The binder covered a patch of the Bradyrhizobium neutral endopeptidase made up of one face of a helix, the neighbouring strands and their adjoining loops. This surface combined exposed hydrophobic side chains with charged groups and accessible backbone.

Target sequence: MSDPVSTIFEKASVKQGTEMTEAILSIDAFIEGNNQRAPLQIIVFAPERTDQSEYACLVRAPSLLGPDKLIYGIDQEQAKSLAIGFVKRLLKDKRLVDGSGKALKF

Starting minibinder, 63 residues: MSEEEFRKELKDRMTEIFFEYFKYGGNNREIIRKYIKKFKKVKTKEEQKKLLEELEKEVKKNQ

Backbone model:
Amino acid sequence: MSDPVSTIFEKASVKQGTEMTEAILSIDAFIEGNNQRAPLQIIVFAPERTDQSEYACLVRAPSLLGPDKLIYGIDQEQAKSLAIGFVKRLLKDKRLVDGSGKALKF
Amino acid sequence: MSEEEFRKELKDRMTEIFFEYFKYGGNNREIIRKYIKKFKKVKTKEEQKKLLEELEKEVKKNQ
Repeated sequence: MSDPVSTIFEKASVKQGTEMTEAILSIDAFIEGNNQRAPLQIIVFAPERTDQSEYACLVRAPSLLGPDKLIYGIDQEQAKSLAIGFVKRLLKDKRLVDGSGKALKF
Repeated sequence: MSEEEFRKELKDRMTEIFFEYFKYGGNNREIIRKYIKKFKKVKTKEEQKKLLEELEKEVKKNQ
């Protein structure tokens, strides 16, 4: 019953949500470089309308950003696009791997 | 160019305009609020491109 694969922190994945839930992108992986592996967790939450008509996406990436970051758009699609685009640019020059060292695409 | 290609180009450009701003702690709420009405009123691709150039200048000025 005990299984190293069931250990959440060693297992890496990339998931894009399509539901009305809070997360629209979830990355649980490692950044590999300089003969090291650093854990990486990123969550982008679904856009929510503000009290002023903008839409906001929360980006959580503690190891890369520290505090959570709010990214705003004029509608849901723009807020989502900017948030996901920001994450893609943050990861552009990084090698993502799972717990076994297998490359992950994003 | 097609409407889909143009929309993708705008999205990519928006990402590029804001990347450094966000990376260094920028909050784009006020900038978006200022431009929300302007973008809704423009209709041609040329107008949208000009408005995007204005936005880029403002983002860089606020860095």

In the starting model, the binder's first helix lay against target Leu82, Phe86 and Arg89. Its connecting loop met target Lys69 and Tyr72, and its second helix reached target Glu54 and Ile74. All structures and binding effects described here were computational predictions, with no experimental measurement behind them. Each mutant was made from, and compared with, the best design so far, termed the incumbent.

## Mutant 1: F18Y

F18Y, in the binder's first helix, was predicted to be deleterious. Phe18 had rested against target Leu82, and tyrosine kept that contact while also reaching Ile71. However, the binder shifted, and its Met14 and Thr15 lost contact with target Leu82 and Gly85, respectively. The added hydroxyl may have been hard to accommodate in these hydrophobic surroundings.

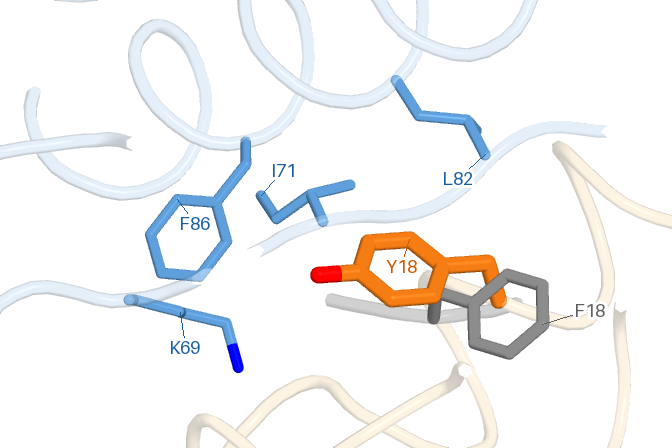
F18Y beside target Lys69, Ile71, Leu82 and Phe86, with the old side chain in gray, the new one in orange and target residues in blue. Dashes in these pictures mark polar contacts in a single prediction; the text goes by what most predictions agree on, which may be fewer bonds.

## Mutant 2: N28M

The loop mutation N28M was predicted to be deleterious. Asn28 had lain against target Tyr72 and hydrogen-bonded to its backbone, whereas methionine found no stable partner and the binder moved. A small polar amide probably suited this exposed backbone better than a flexible hydrophobic chain.

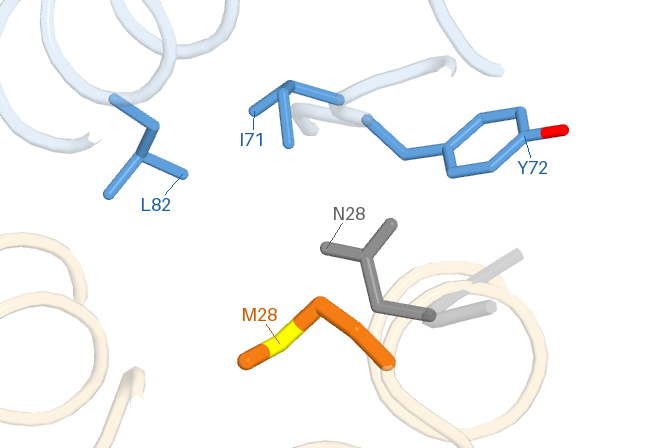
N28M with target Ile71, Tyr72 and Leu82.

## Mutant 3: I36K

In the second helix, I36K was predicted to be beneficial, and this mutant became the incumbent. Ile36 had offered only nonpolar contact with target Ile74. Lysine preserved it and added hydrogen bonds to the backbone of Ser53 and Ile74, suggesting that its hydrocarbon stem and terminal amine were both useful. Elsewhere, binder Lys11 gained a salt bridge with target Asp75, although binder Met14 lost contact with Gln78 and Leu82.

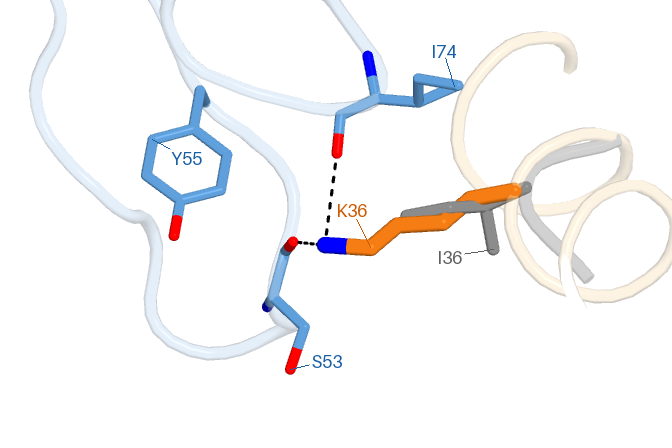
I36K with target Ser53, Tyr55 and Ile74.

## Mutant 4: R29H and K36L

Together, the second-helix mutations R29H and K36L were predicted to be deleterious. Arg29 had formed salt bridges with target Asp51 and Glu54, which histidine exchanged for hydrogen bonds to Glu54 and Tyr72. Leu36 touched target Ser53 and Ile74 but could not reproduce lysine's hydrogen bonds to their backbone. Either loss could have accounted for the result.

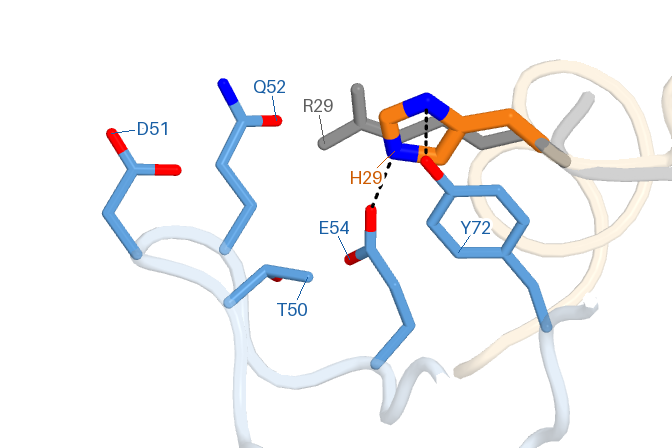
R29H with target Thr50, Asp51, Gln52, Glu54 and Tyr72.

## Mutant 5: R33Y

R33Y, also in the second helix, was predicted to be strongly deleterious. Tyrosine lay against target Gln52 and Glu54 as arginine had, but the salt bridge to Glu54 disappeared. So did the backbone hydrogen bond from binder Gly26 to target Lys69, and binder Phe19 lost contact with Ser81 and Leu82. The charge pair may therefore have helped to seat the binder as a whole.

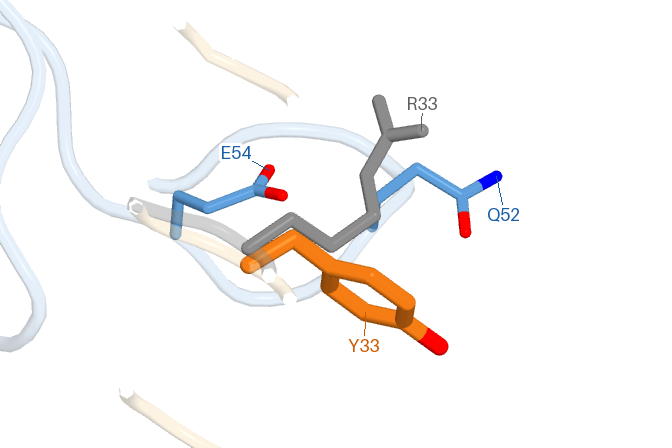
R33Y with target Gln52 and Glu54.

## Mutant 6: G25D

The effect of G25D, in the loop, was predicted to be neutral, and the incumbent was retained. Glycine and aspartate alike only grazed target Lys69. The new carboxylate formed no salt bridge, apparently lying too far out to exploit that positive charge.

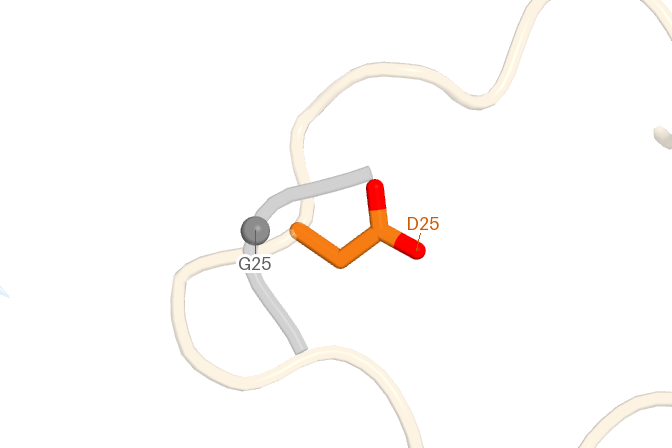
G25D, with no target residue close enough to be drawn.

## Mutant 7: K11F and F18P

Combining K11F and F18P in the first helix was predicted to be strongly deleterious. Lys11 had paired with target Asp75 and Glu77, and Phe18 had covered Leu82, but the mutant could not be placed reliably on the target. Phenylalanine removed a complementary charge and proline probably disturbed the helix, though their effects could not be separated.

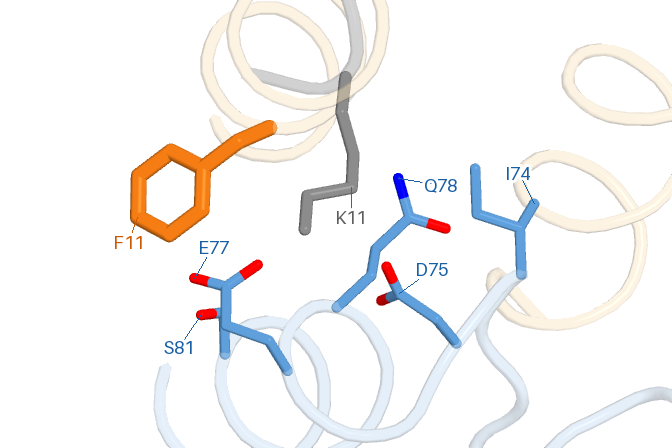
K11F, laid onto the earlier design's pose, with target Ile74, Asp75, Glu77, Gln78 and Ser81.

## Mutant 8: K11R and E20Y

The first-helix pair K11R and E20Y was predicted to be deleterious. Arginine retained lysine's salt bridge to target Asp75, but touched Glu77 without the former ionic pairing. Glu20 had been at the fringe of target Arg89, and tyrosine made no lasting contact. Poorer charge matching at either position was a plausible cause.

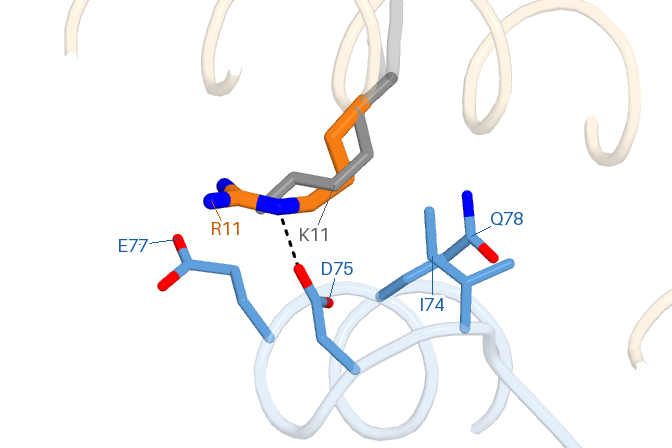
K11R with target Ile74, Asp75, Glu77 and Gln78.

## Mutant 9: F19I and E20T

F19I with E20T, in the first helix, was predicted to be neutral and was not carried forward. Isoleucine kept phenylalanine's contact with target Leu82 and its backbone hydrogen bond to Arg89, but no longer reached Ser81 or Gly85. Thr20 gained a backbone hydrogen bond to Arg89, and binder Tyr24 gained one to target Lys69. Gains and losses seemed to cancel.

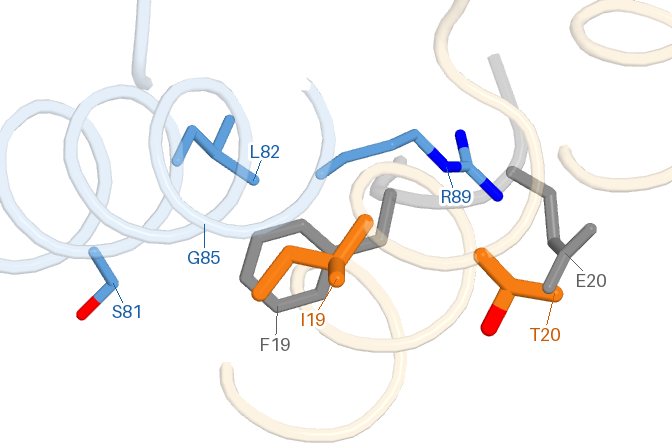
F19I and E20T with target Ser81, Leu82, Gly85 and Arg89.

## Mutant 10: K11E and N28D

K11E in the first helix and N28D in the loop were jointly predicted to be strongly deleterious. No reliable bound arrangement emerged, so the explanation rested on the old contacts. Glutamate would have faced the like charges of target Asp75 and Glu77, while aspartate lacked the amide hydrogens that Asn28 could donate to the backbone of target Tyr72. Either might have been damaging.

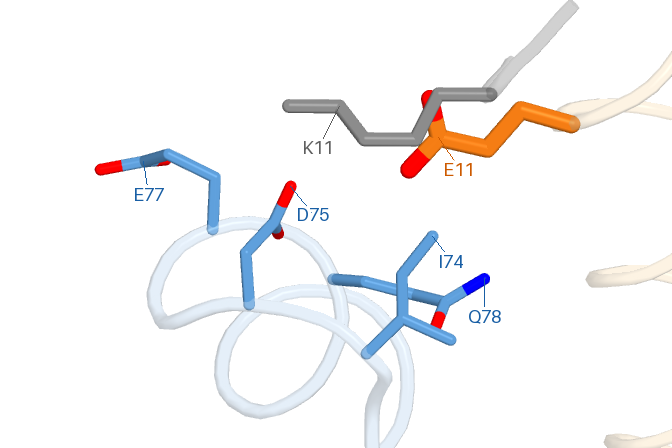
K11E with target Ile74, Asp75, Glu77 and Gln78.

## Mutant 11: K36S

Shortening a second-helix side chain through K36S was predicted to be deleterious. Serine still touched target Ile74, but was apparently too short to hydrogen-bond to the backbone there or at Ser53. Binder Gly26 and Asn28 also lost their hydrogen bonds to target Lys69 and Tyr72. Since only position 36 had changed, the result supported a need for reach as well as polarity.

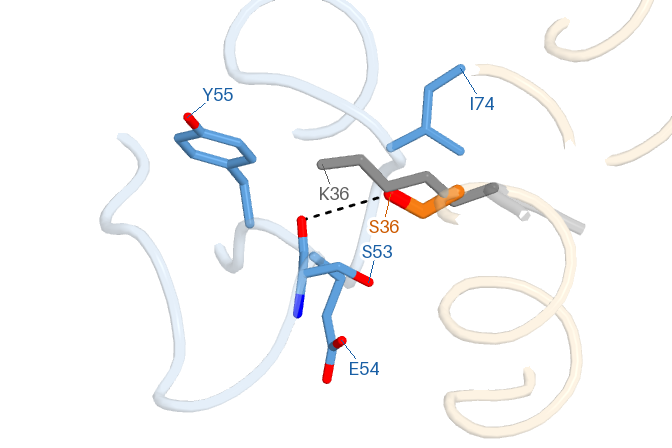
K36S with target Ser53, Glu54, Tyr55 and Ile74.

## Mutant 12: I32K

I32K, in the second helix, was predicted to be strongly deleterious. Ile32 had nestled against target Glu54, Tyr72, Gly73 and Ile74, and with lysine the binding mode became uncertain. Despite the nearby glutamate, this site probably required a compact hydrophobic group, because enclosing a charge would carry a heavy cost in lost hydration.

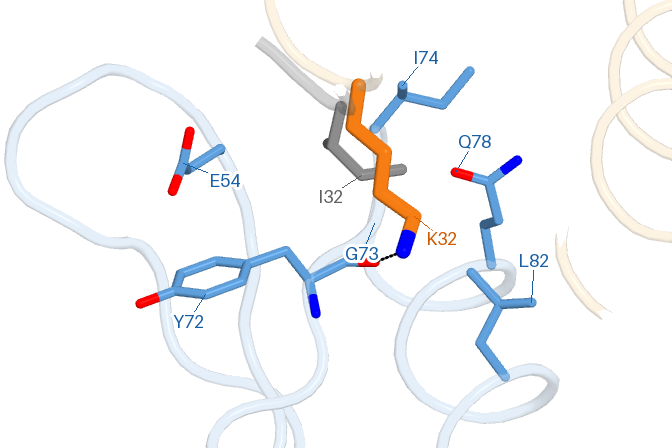
I32K with target Glu54, Tyr72, Gly73, Ile74, Gln78 and Leu82.

## Mutant 13: F18H and K36R

Pairing F18H in the first helix with K36R in the second was predicted to be strongly deleterious. The model gave no trustworthy placement of the binder. Histidine would have brought polarity against target Leu82, and arginine's broader tip might not have fitted where lysine met the backbone of Ser53 and Ile74. Neither mutation could be blamed individually.

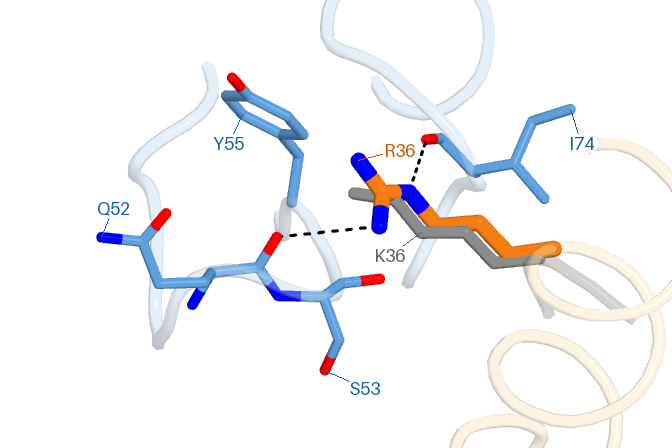
K36R with target Gln52, Ser53, Tyr55 and Ile74.

## Mutant 14: N28Y and I32K

The loop mutation N28Y, accompanied by I32K, was predicted to be strongly deleterious. The position of the binder was again unresolved. Tyrosine removed the amide that had bonded to the backbone of target Tyr72, but I32K alone had already produced a similar outcome, so little could be concluded about N28Y itself.

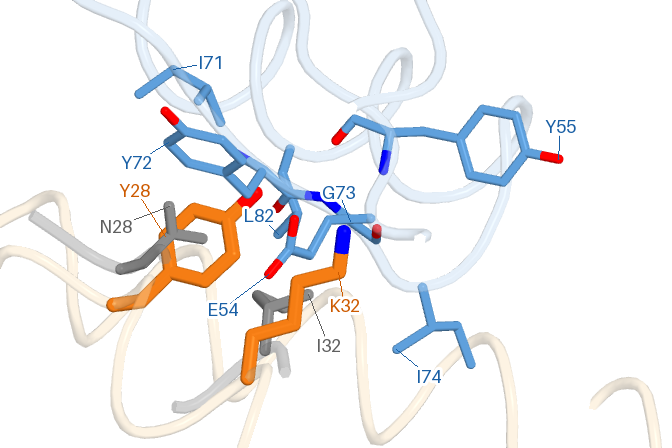
I32K and N28Y, laid onto the earlier design's pose, with target Glu54, Tyr55, Ile71, Tyr72, Gly73 and Ile74.

## Mutant 15: F19L and E20D

In the first helix, F19L with E20D was predicted to be beneficial, and both mutations passed into the new incumbent. Phe19 had touched target Ser81, Leu82 and Gly85, whereas leucine lay along Leu82, Gly85, Phe86 and Arg89. Asp20 formed a salt bridge with Arg89, which Glu20 had scarcely reached, and binder Glu16 paired with the same arginine. Hydrophobic fit and charge pairing may both have contributed, as neither mutation was tested alone.

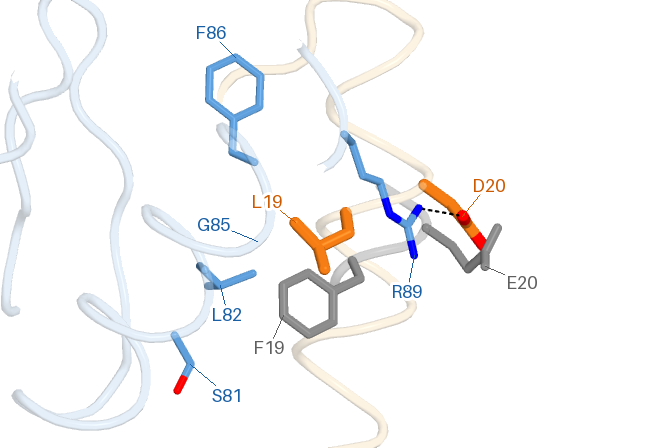
F19L and E20D with target Ser81, Leu82, Gly85, Phe86 and Arg89.

## Mutant 16: K11R and N27H

K11R in the first helix, this time with N27H in the loop, was predicted to be deleterious. Arginine again kept the salt bridge to target Asp75 but lost that to Glu77. Asn27 had only brushed target Tyr72, and histidine held no persistent contact. Binder Lys36 also lost its hydrogen bond to the backbone of target Ile74. The recurring loss at Glu77 suggested a preference for lysine, although K11R was never isolated.

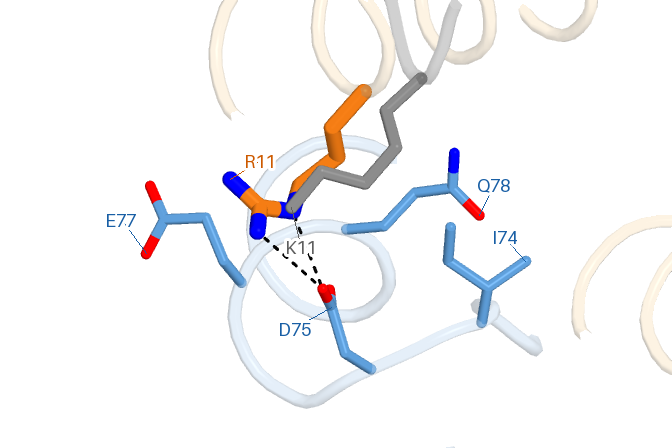
K11R with target Ile74, Asp75, Glu77 and Gln78.

## The best design and the preferences of the target

The best design was mutant 15, which carried I36K, F19L and E20D. It had a confidently modelled interface and was predicted to bind far better than the starting design.

Final sequence: MSEEEFRKELKDRMTEIFLDYFKYGGNNREIIRKYKKKFKKVKTKEEQKKLLEELEKEVKKNQ

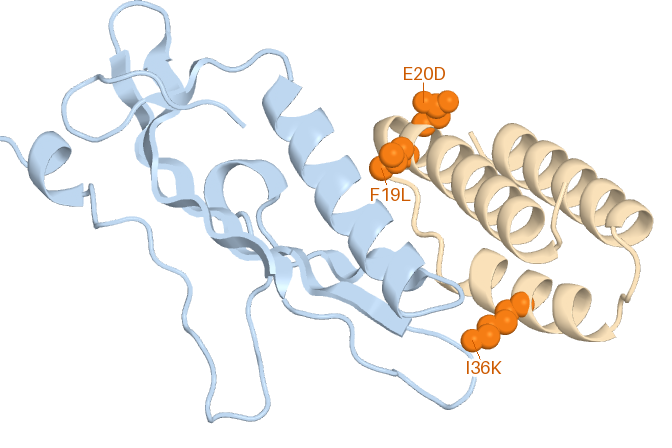
The final complex, with the target in pale blue, the binder in pale orange and the side chains that differ from the start as orange spheres.

The predictions favored a hydrophobic centre. Binder Phe18, Leu19 and Phe22 together covered target Ile71, Leu82 and Phe86, while binder Ile32 sat against Tyr72, Gly73 and Ile74. Around this centre, they favored complementary charges: binder Lys11 toward Asp75 and Glu77, Arg29 and Arg33 toward Glu54, and Glu16 and Asp20 toward Arg89. Binder Lys23 remained near the like charge of target Arg89, an untested mismatch. Exposed target backbone was best served by asparagine at binder position 28, bonding to Tyr72, and lysine at position 36, bonding to Ser53 and Ile74.

The clearest changes to avoid were a charge at binder position 32, loss of the charge at 33, a hydroxyl on the ring at 18, and replacement of the hydrogen-bonding side chains at 28 and 36 with ones that could not bond to the target backbone. Evidence against replacing Lys11 or Arg29 was weaker, since it came only from paired mutations.